A methionine in a helix of the target, a Crp/Fnr family transcriptional regulator from Leptolyngbya, sat at the heart of this site, among leucines and glutamates and across from a proline-containing loop. The binder was a 69-residue helical miniprotein. All structures and binding outcomes here were computed, not measured at the bench.

Target sequence: MMIQTILLIEDHAALRANLAEMLELEGYRVIEAEDGSSGIKLATEERPNLIVSDFELPIFDGFDVLRLLRQNLETMNIPILFLTGAVENNDRLKILKDRGEKYLSKPCSLSKVLAEIRECLS

Starting binder: MNAEAEAIYRELLRKIEEVKQRPDSPRSEKLLELLREAAEEARHTKDPREARRLYLWFLVLFDFFPESR

The predicted pose of the binder on its target:
């Protein structure tokens, strides 16, 4: 059986570790990145099946990550799921929705985040 | 319920009490709803990995929202 690989972009070390272990227990291989720029480099090098990224990243936010990944032929088709603490009515999240990009607002249930991940990978 | 799942269940119950001490808010109410659901799942799961996944996800939610303390 093919193990699917998730690139996780999250700048908060404890959150990154907890989320990575949770995804590994679900059966995924996880590649961790602590910022947007290293995430883009790893996406190009490792070609993950899905990118799960915090939207609120320092210096290099989720829009910057999205733009650069979509400009590169090697990564433009990798699905992205953004995780955000912002409320649904945030103007930036509305732009994501209008572009057809996937995001989840926290707090949300484990079953919901896992279902979205599976949908992105299907 | 195995020992790890029971420990996780007890910790989730403790966190529920912590959130209940906060002023009411839509975010606190949603977090409380999710915590109660997670605790019920942990109480019934036969798989300690499922209980640990629930706990790790809760830590992601709890640490991300400092209002939850």
């Amino acid at each position: 059986m093919m193990i699917q690989t998730i690139l996780l972009i999250e700048d908060h070390a404890a959150l990154r570790a907890n989320l990575a272990e949770m995804l590994e227990l679900e059966g995924y291989r996880v590649i961790e990145a602590e910022d947007g720029s290293s995430g883009i480099k790893l996406a190009t090098e490792e070609r993950p099946n899905l990118i799960v990224s915090d939207f609120e990243l320092p210096i290099f936010d989720g829009f910057d990550v999205l733009r650069l990944l979509r400009q590169n032929l090697e990564t433009m088709n990798i699905p992205i799921l953004f995780l955000t603490g912002a409320v649904e009515n945030n103007d930036r999240l509305k732009i994501l929705k209008d572009r057809g990009e996937k995001y989840l607002s926290k707090p949300c249930s484990l079953s919901k985040v896992l279902a979205e991940i599976r949908e992105c990978l299907s | 319920m195995n020992a790890e799942a029971e420990a996780i269940y007890r910790e989730l119950l403790r966190k529920i009490e912590e959130v209940k001490q906060r002023p009411d808010s839509p975010r606190s109410e949603k977090l409380l709803e999710l915590l109660r659901e997670a605790a019920e799942e942990a109480r019934h799961t036969k798989d300690p990995r499922e209980a640990r996944r629930l706990y790790l996800w809760f830590l992601v939610l709890f640490d991300f929202f400092p209002e939850s303390r």

Under Trp57→Val/Phe65→Met, predicted binding to the target was worse, and the variant could not be placed reliably. The binder's Trp57 had covered target Leu19, Met22, Cys108, Ser109, Leu110 and Val113 and hydrogen-bonded to the Cys108 backbone, while its Phe65 lay on Lys106 and Pro107. Valine was probably too small to replace that ring, though either mutation could have been responsible.

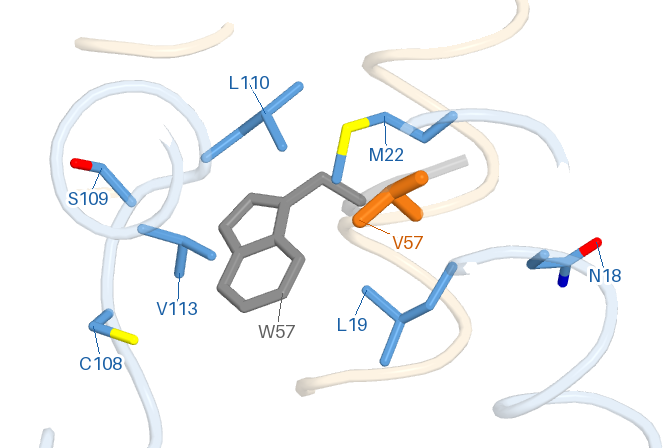
Trp57→Val by target Met22, Leu110 and Val113, with the old side chain gray, the new one orange and target residues blue. Here and below, any dashes link polar atoms that lie close in one sampled model; some don't hold up in repeat predictions, and the text doesn't count them.

As far as modelled binding went, Arg53→Ile/Arg69→Gln was beneficial. In the binder's third helix, Ile53 gave up arginine's salt bridge to target Glu26 and its hydrogen bond to the Leu25 backbone, but stayed against Met22, Leu25 and Glu26 and reached Leu110. Binder Asp63 also picked up target Leu15. The tail position 69 made no lasting contact either way, so I suspected the hydrophobic fit at 53, without being able to separate the two. This became the current lead.

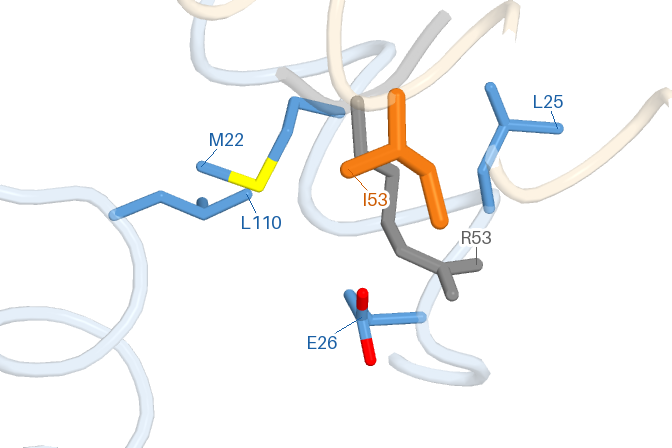
Arg53→Ile among target Met22, Leu25, Glu26 and Leu110.

Under Trp57→Ile/Asp63→Phe, the computed affinity moved sharply downward, leaving no trustworthy binding mode. Isoleucine could hardly span the broad hydrophobic patch under Trp57, but a bulky ring at 63, beside target Leu15, may have contributed too.

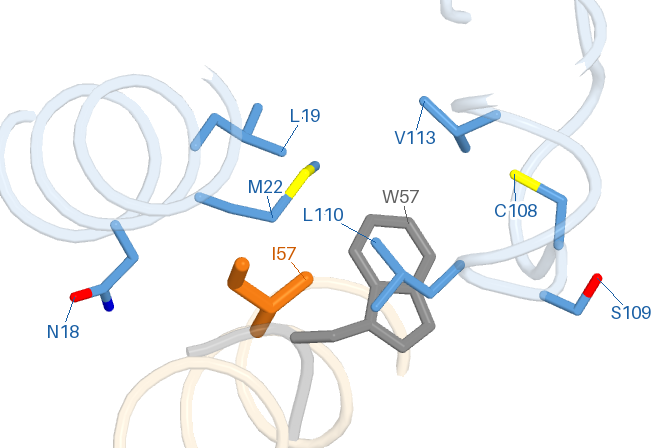
Trp57→Ile with target Leu19, Met22, Leu110 and Val113.

The takeaway for Ile53→His was that predicted binding deteriorated. The docking became uncertain, so I could only infer that a polar imidazole suited target Met22, Leu25 and Leu110 less well than isoleucine had.

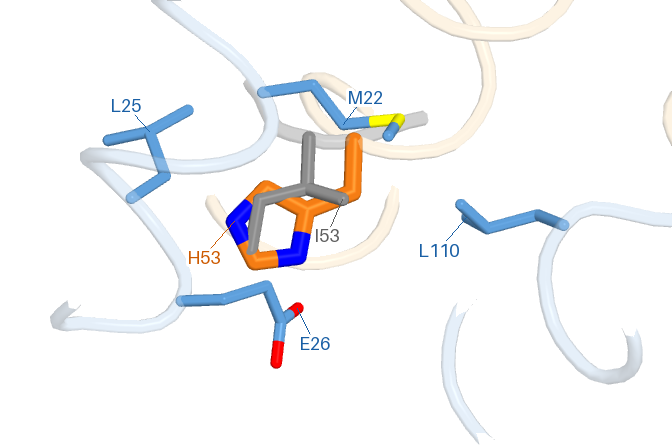
Ile53→His near target Met22, Leu25, Glu26 and Leu110.

The model estimated that Leu56→Phe/Leu61→Phe greatly diminished binding, and it found no convincing arrangement. Both leucines belonged to the third helix, with Leu56 against target Asn18, Glu21 and Met22, and Leu61 against Pro107. Larger, rigid rings may have crowded either spot.

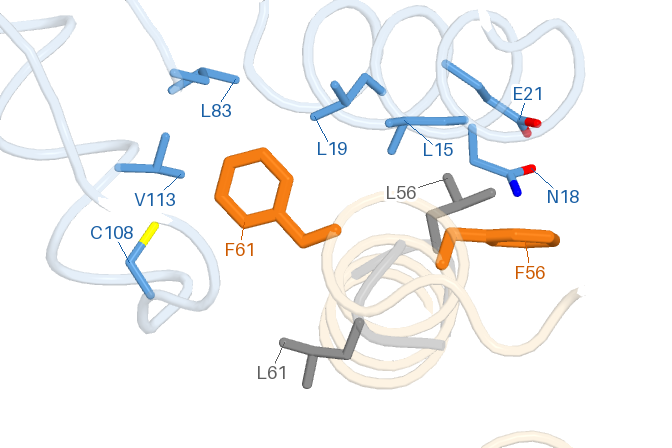
Leu56→Phe/Leu61→Phe laid onto the earlier design's pose, with target Asn18, Glu21, Leu83 and Cys108.

Under Leu61→Ile/Phe64→Lys, binding was expected to be worse, and the binder's position was unresolved. Phe64 had rested on target Leu15 and Lys106, so lysine would have traded an aromatic surface for a positive charge near another one. The branching of Ile61 could also have disturbed the contact with Pro107.

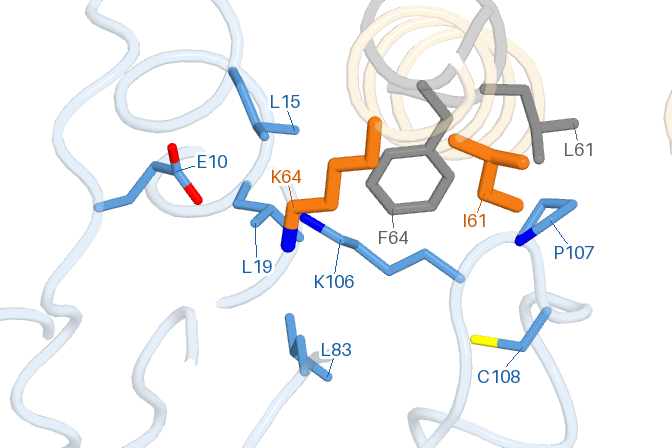
Leu61→Ile/Phe64→Lys laid onto the earlier design's pose, with target Leu15, Lys106 and Pro107.

For predicted binding, Ile53→Glu was severely detrimental. No dependable complex emerged, but a carboxylate here would have faced hydrophobic side chains and the like charge of target Glu26, a plausible double penalty.

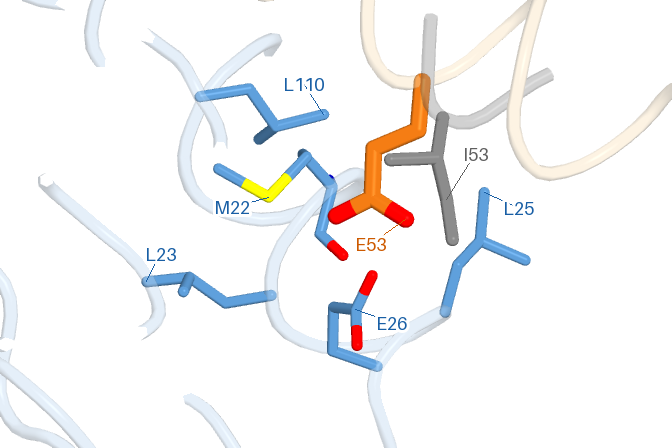
Ile53→Glu laid onto the earlier design's pose, with target Met22, Leu25, Glu26 and Leu110.

Under Asp63→Glu, the modelled affinity hardly moved. Both acids touched target Leu15 from the end of the third helix, and the extra methylene found no new partner. The current lead kept Asp63.

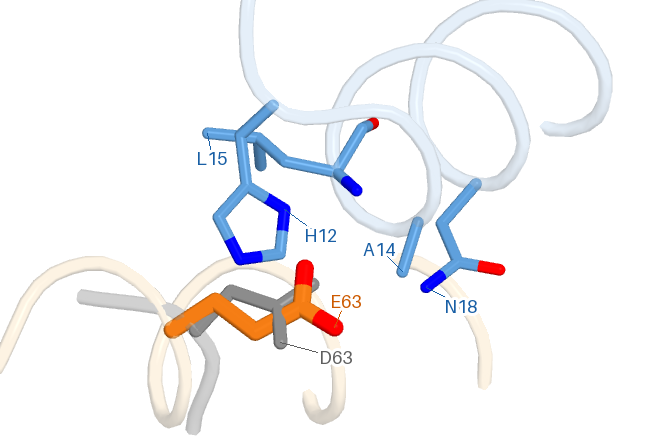
Asp63→Glu beside target His12, Ala14, Leu15 and Asn18.

With Phe64→Trp, the upshot was that predicted binding improved. The indole retained target Leu15 and Lys106 and extended to Pro107 and Cys108, apparently filling more of the space between the target's helix and loop. A hydrogen bond from binder Arg27 to the target's Gly85 backbone disappeared, but the variant still became the current lead.

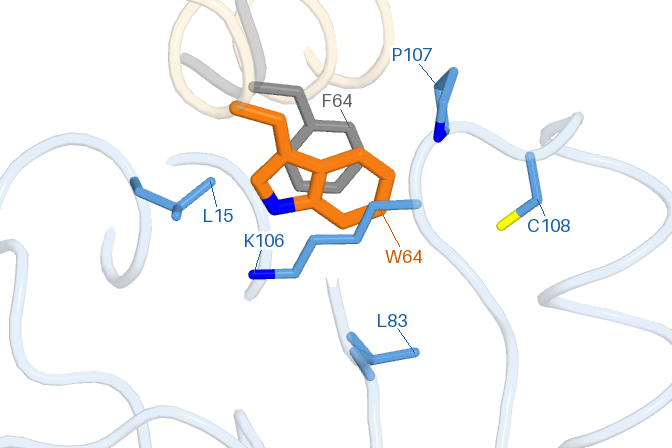
Phe64→Trp with target Leu15, Leu83, Lys106, Pro107 and Cys108.

The model estimated that Leu56→Asn weakened binding drastically, and it could not settle on a placement. A shorter, polar amide was presumably a poor substitute for leucine against target Met22 and the carbon portions of Asn18 and Glu21.

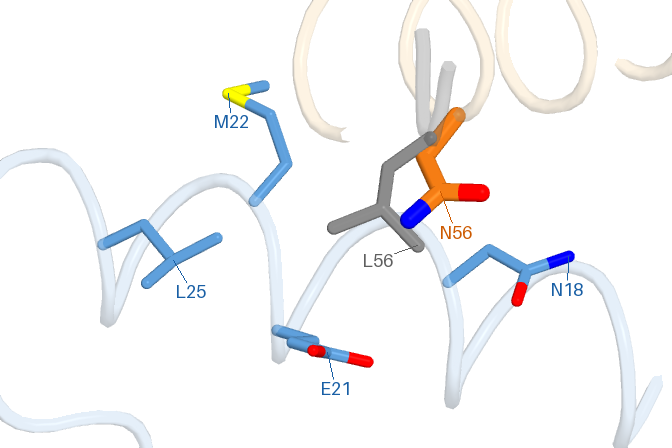
Leu56→Asn laid onto the earlier design's pose, with target Asn18, Glu21, Met22 and Leu25.

Under Leu34→Ala, computed binding was better. This residue in the binder's second helix had touched target Pro107, Cys108 and Ser109, and alanine kept only Ser109. However, binder Leu31 now met Pro107, and binder Glu37 hydrogen-bonded to Ser109 and the Ser111 backbone, although Trp57 lost Leu19. Removing bulk seemed to let the helix settle against the loop, and Ala34 joined the current lead.

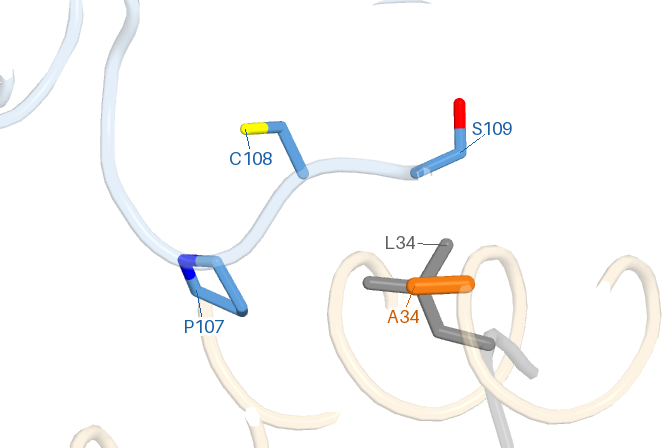
Leu34→Ala facing target Pro107, Cys108 and Ser109.

In terms of expected binding, Lys30→Ser/Ser68→Leu was beneficial. Ser30, in the second helix, touched target Pro107 as lysine had, the tail position 68 had no steady partner before or after, and Trp57 lost Cys108. These contacts did not explain the gain or assign it to either mutation. Both were carried forward.

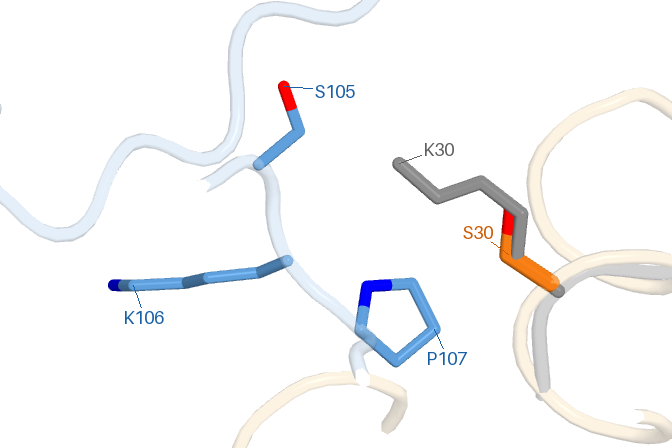
Lys30→Ser next to target Ser105, Lys106 and Pro107.

Under Leu56→Asn, now made in this newer lead, the predicted affinity moved steeply downward. Asn56 held on to target Glu21 but lost Asn18 and Met22, supporting the idea that leucine's nonpolar bulk was needed. Binder Glu37 came to rest on Ser109 and lost its hydrogen bond to the Ser111 backbone.

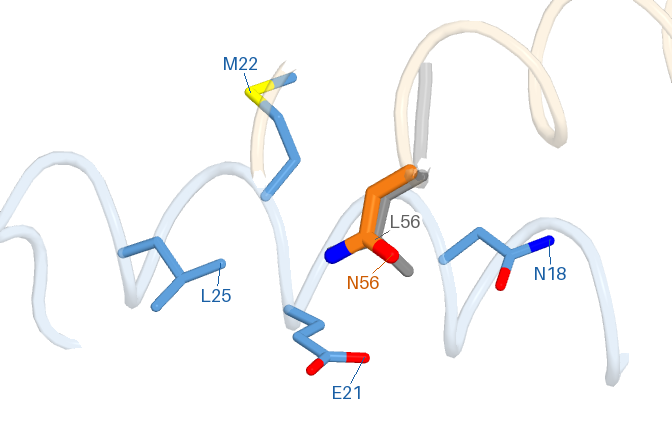
Leu56→Asn with target Asn18, Glu21, Met22 and Leu25.

The takeaway for Asp63→Ile was that modelled binding held roughly steady. Isoleucine added target His12 and Ala14 to the existing Leu15 contact, while binder Val60 lost Asn18 and Trp64 lost Cys108. Those changes may have cancelled out, and Asp63 stayed.

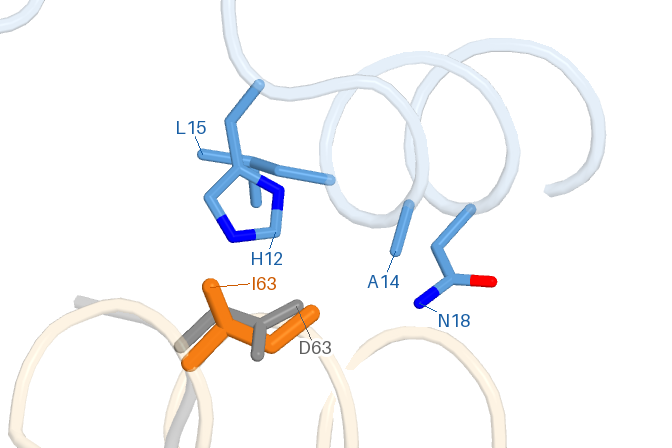
Asp63→Ile by target His12, Ala14, Leu15 and Asn18.

The model estimated that Leu54→Met diminished binding. Either side chain only grazed target Leu110, so direct contact offered little explanation. Binder Glu37 lost its hydrogen bond to the Ser111 backbone, perhaps because methionine altered how the binder's own helices fitted together.

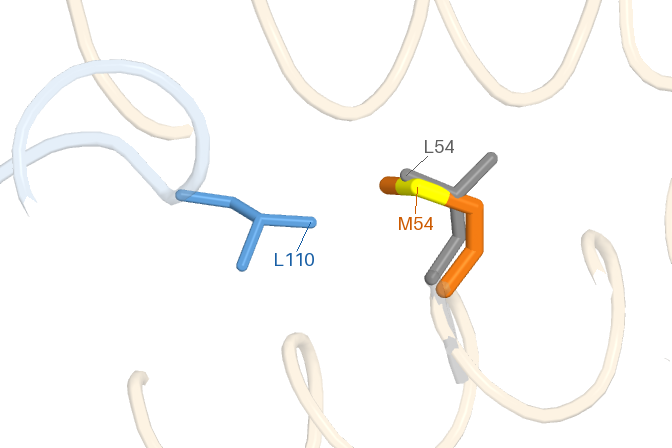
Leu54→Met near target Leu110.

Under Ile53→His, revisited in the current lead, predicted binding was much worse. Histidine kept target Met22 and Glu26, hydrogen-bonded to the latter and touched Leu110, but both it and binder Arg52 lost Leu25. The new polar bond evidently did not make up for the lost hydrophobic packing.

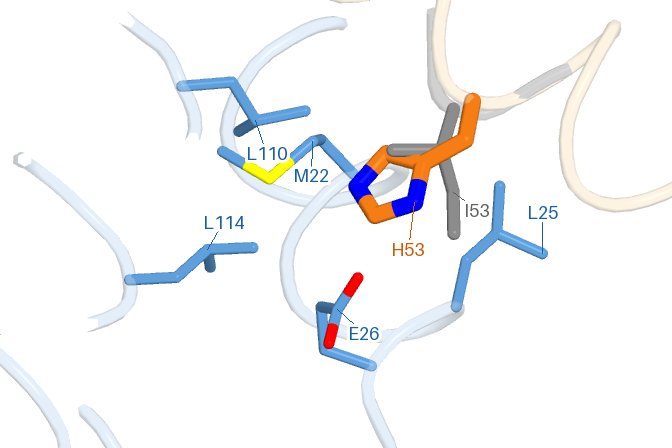
Ile53→His among target Met22, Leu25, Glu26 and Leu110.

The best design overall therefore carried Lys30→Ser/Leu34→Ala/Arg53→Ile/Phe64→Trp/Ser68→Leu/Arg69→Gln. Its predicted binding was far better than that of the starting binder, and its interface was modelled with confidence.

Final binder: MNAEAEAIYRELLRKIEEVKQRPDSPRSESLLEALREAAEEARHTKDPREARILYLWFLVLFDWFPELQ

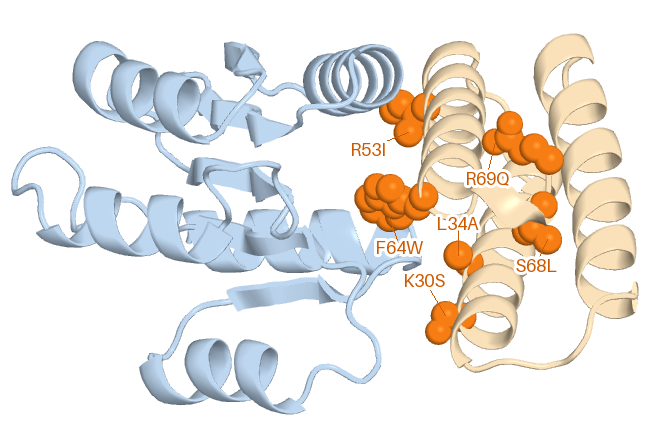
The whole final complex, with the target pale blue, the binder pale orange and side chains that differ from the start as orange spheres.

Taken together, the predictions favored a hydrophobic face on the binder's third helix. That meant Ile53 against target Met22 and Leu25, Leu56 across Asn18, Glu21 and Met22, and the larger Trp64 between Leu15, Leu83 and the Lys106 to Cys108 loop. Trp57, on Met22, Leu110 and Val113, also looked worth keeping, though it was never mutated alone. Val60 on Leu15, Asn18 and Leu19, Leu59 on Asn18, and the Arg52 salt bridge to Glu21 were present but untested.

Along the target's loop, the predictions favored a small side chain at binder position 34, with Leu31 reaching Pro107 and Glu37 hydrogen-bonding to Ser111. Position 63 tolerated either acid or isoleucine. They disfavored histidine or glutamate at 53, asparagine at 56 and methionine at 54. Smaller residues at 57, phenylalanines at 56 and 61, and lysine at 64 also looked best avoided, though that evidence came only from paired mutations.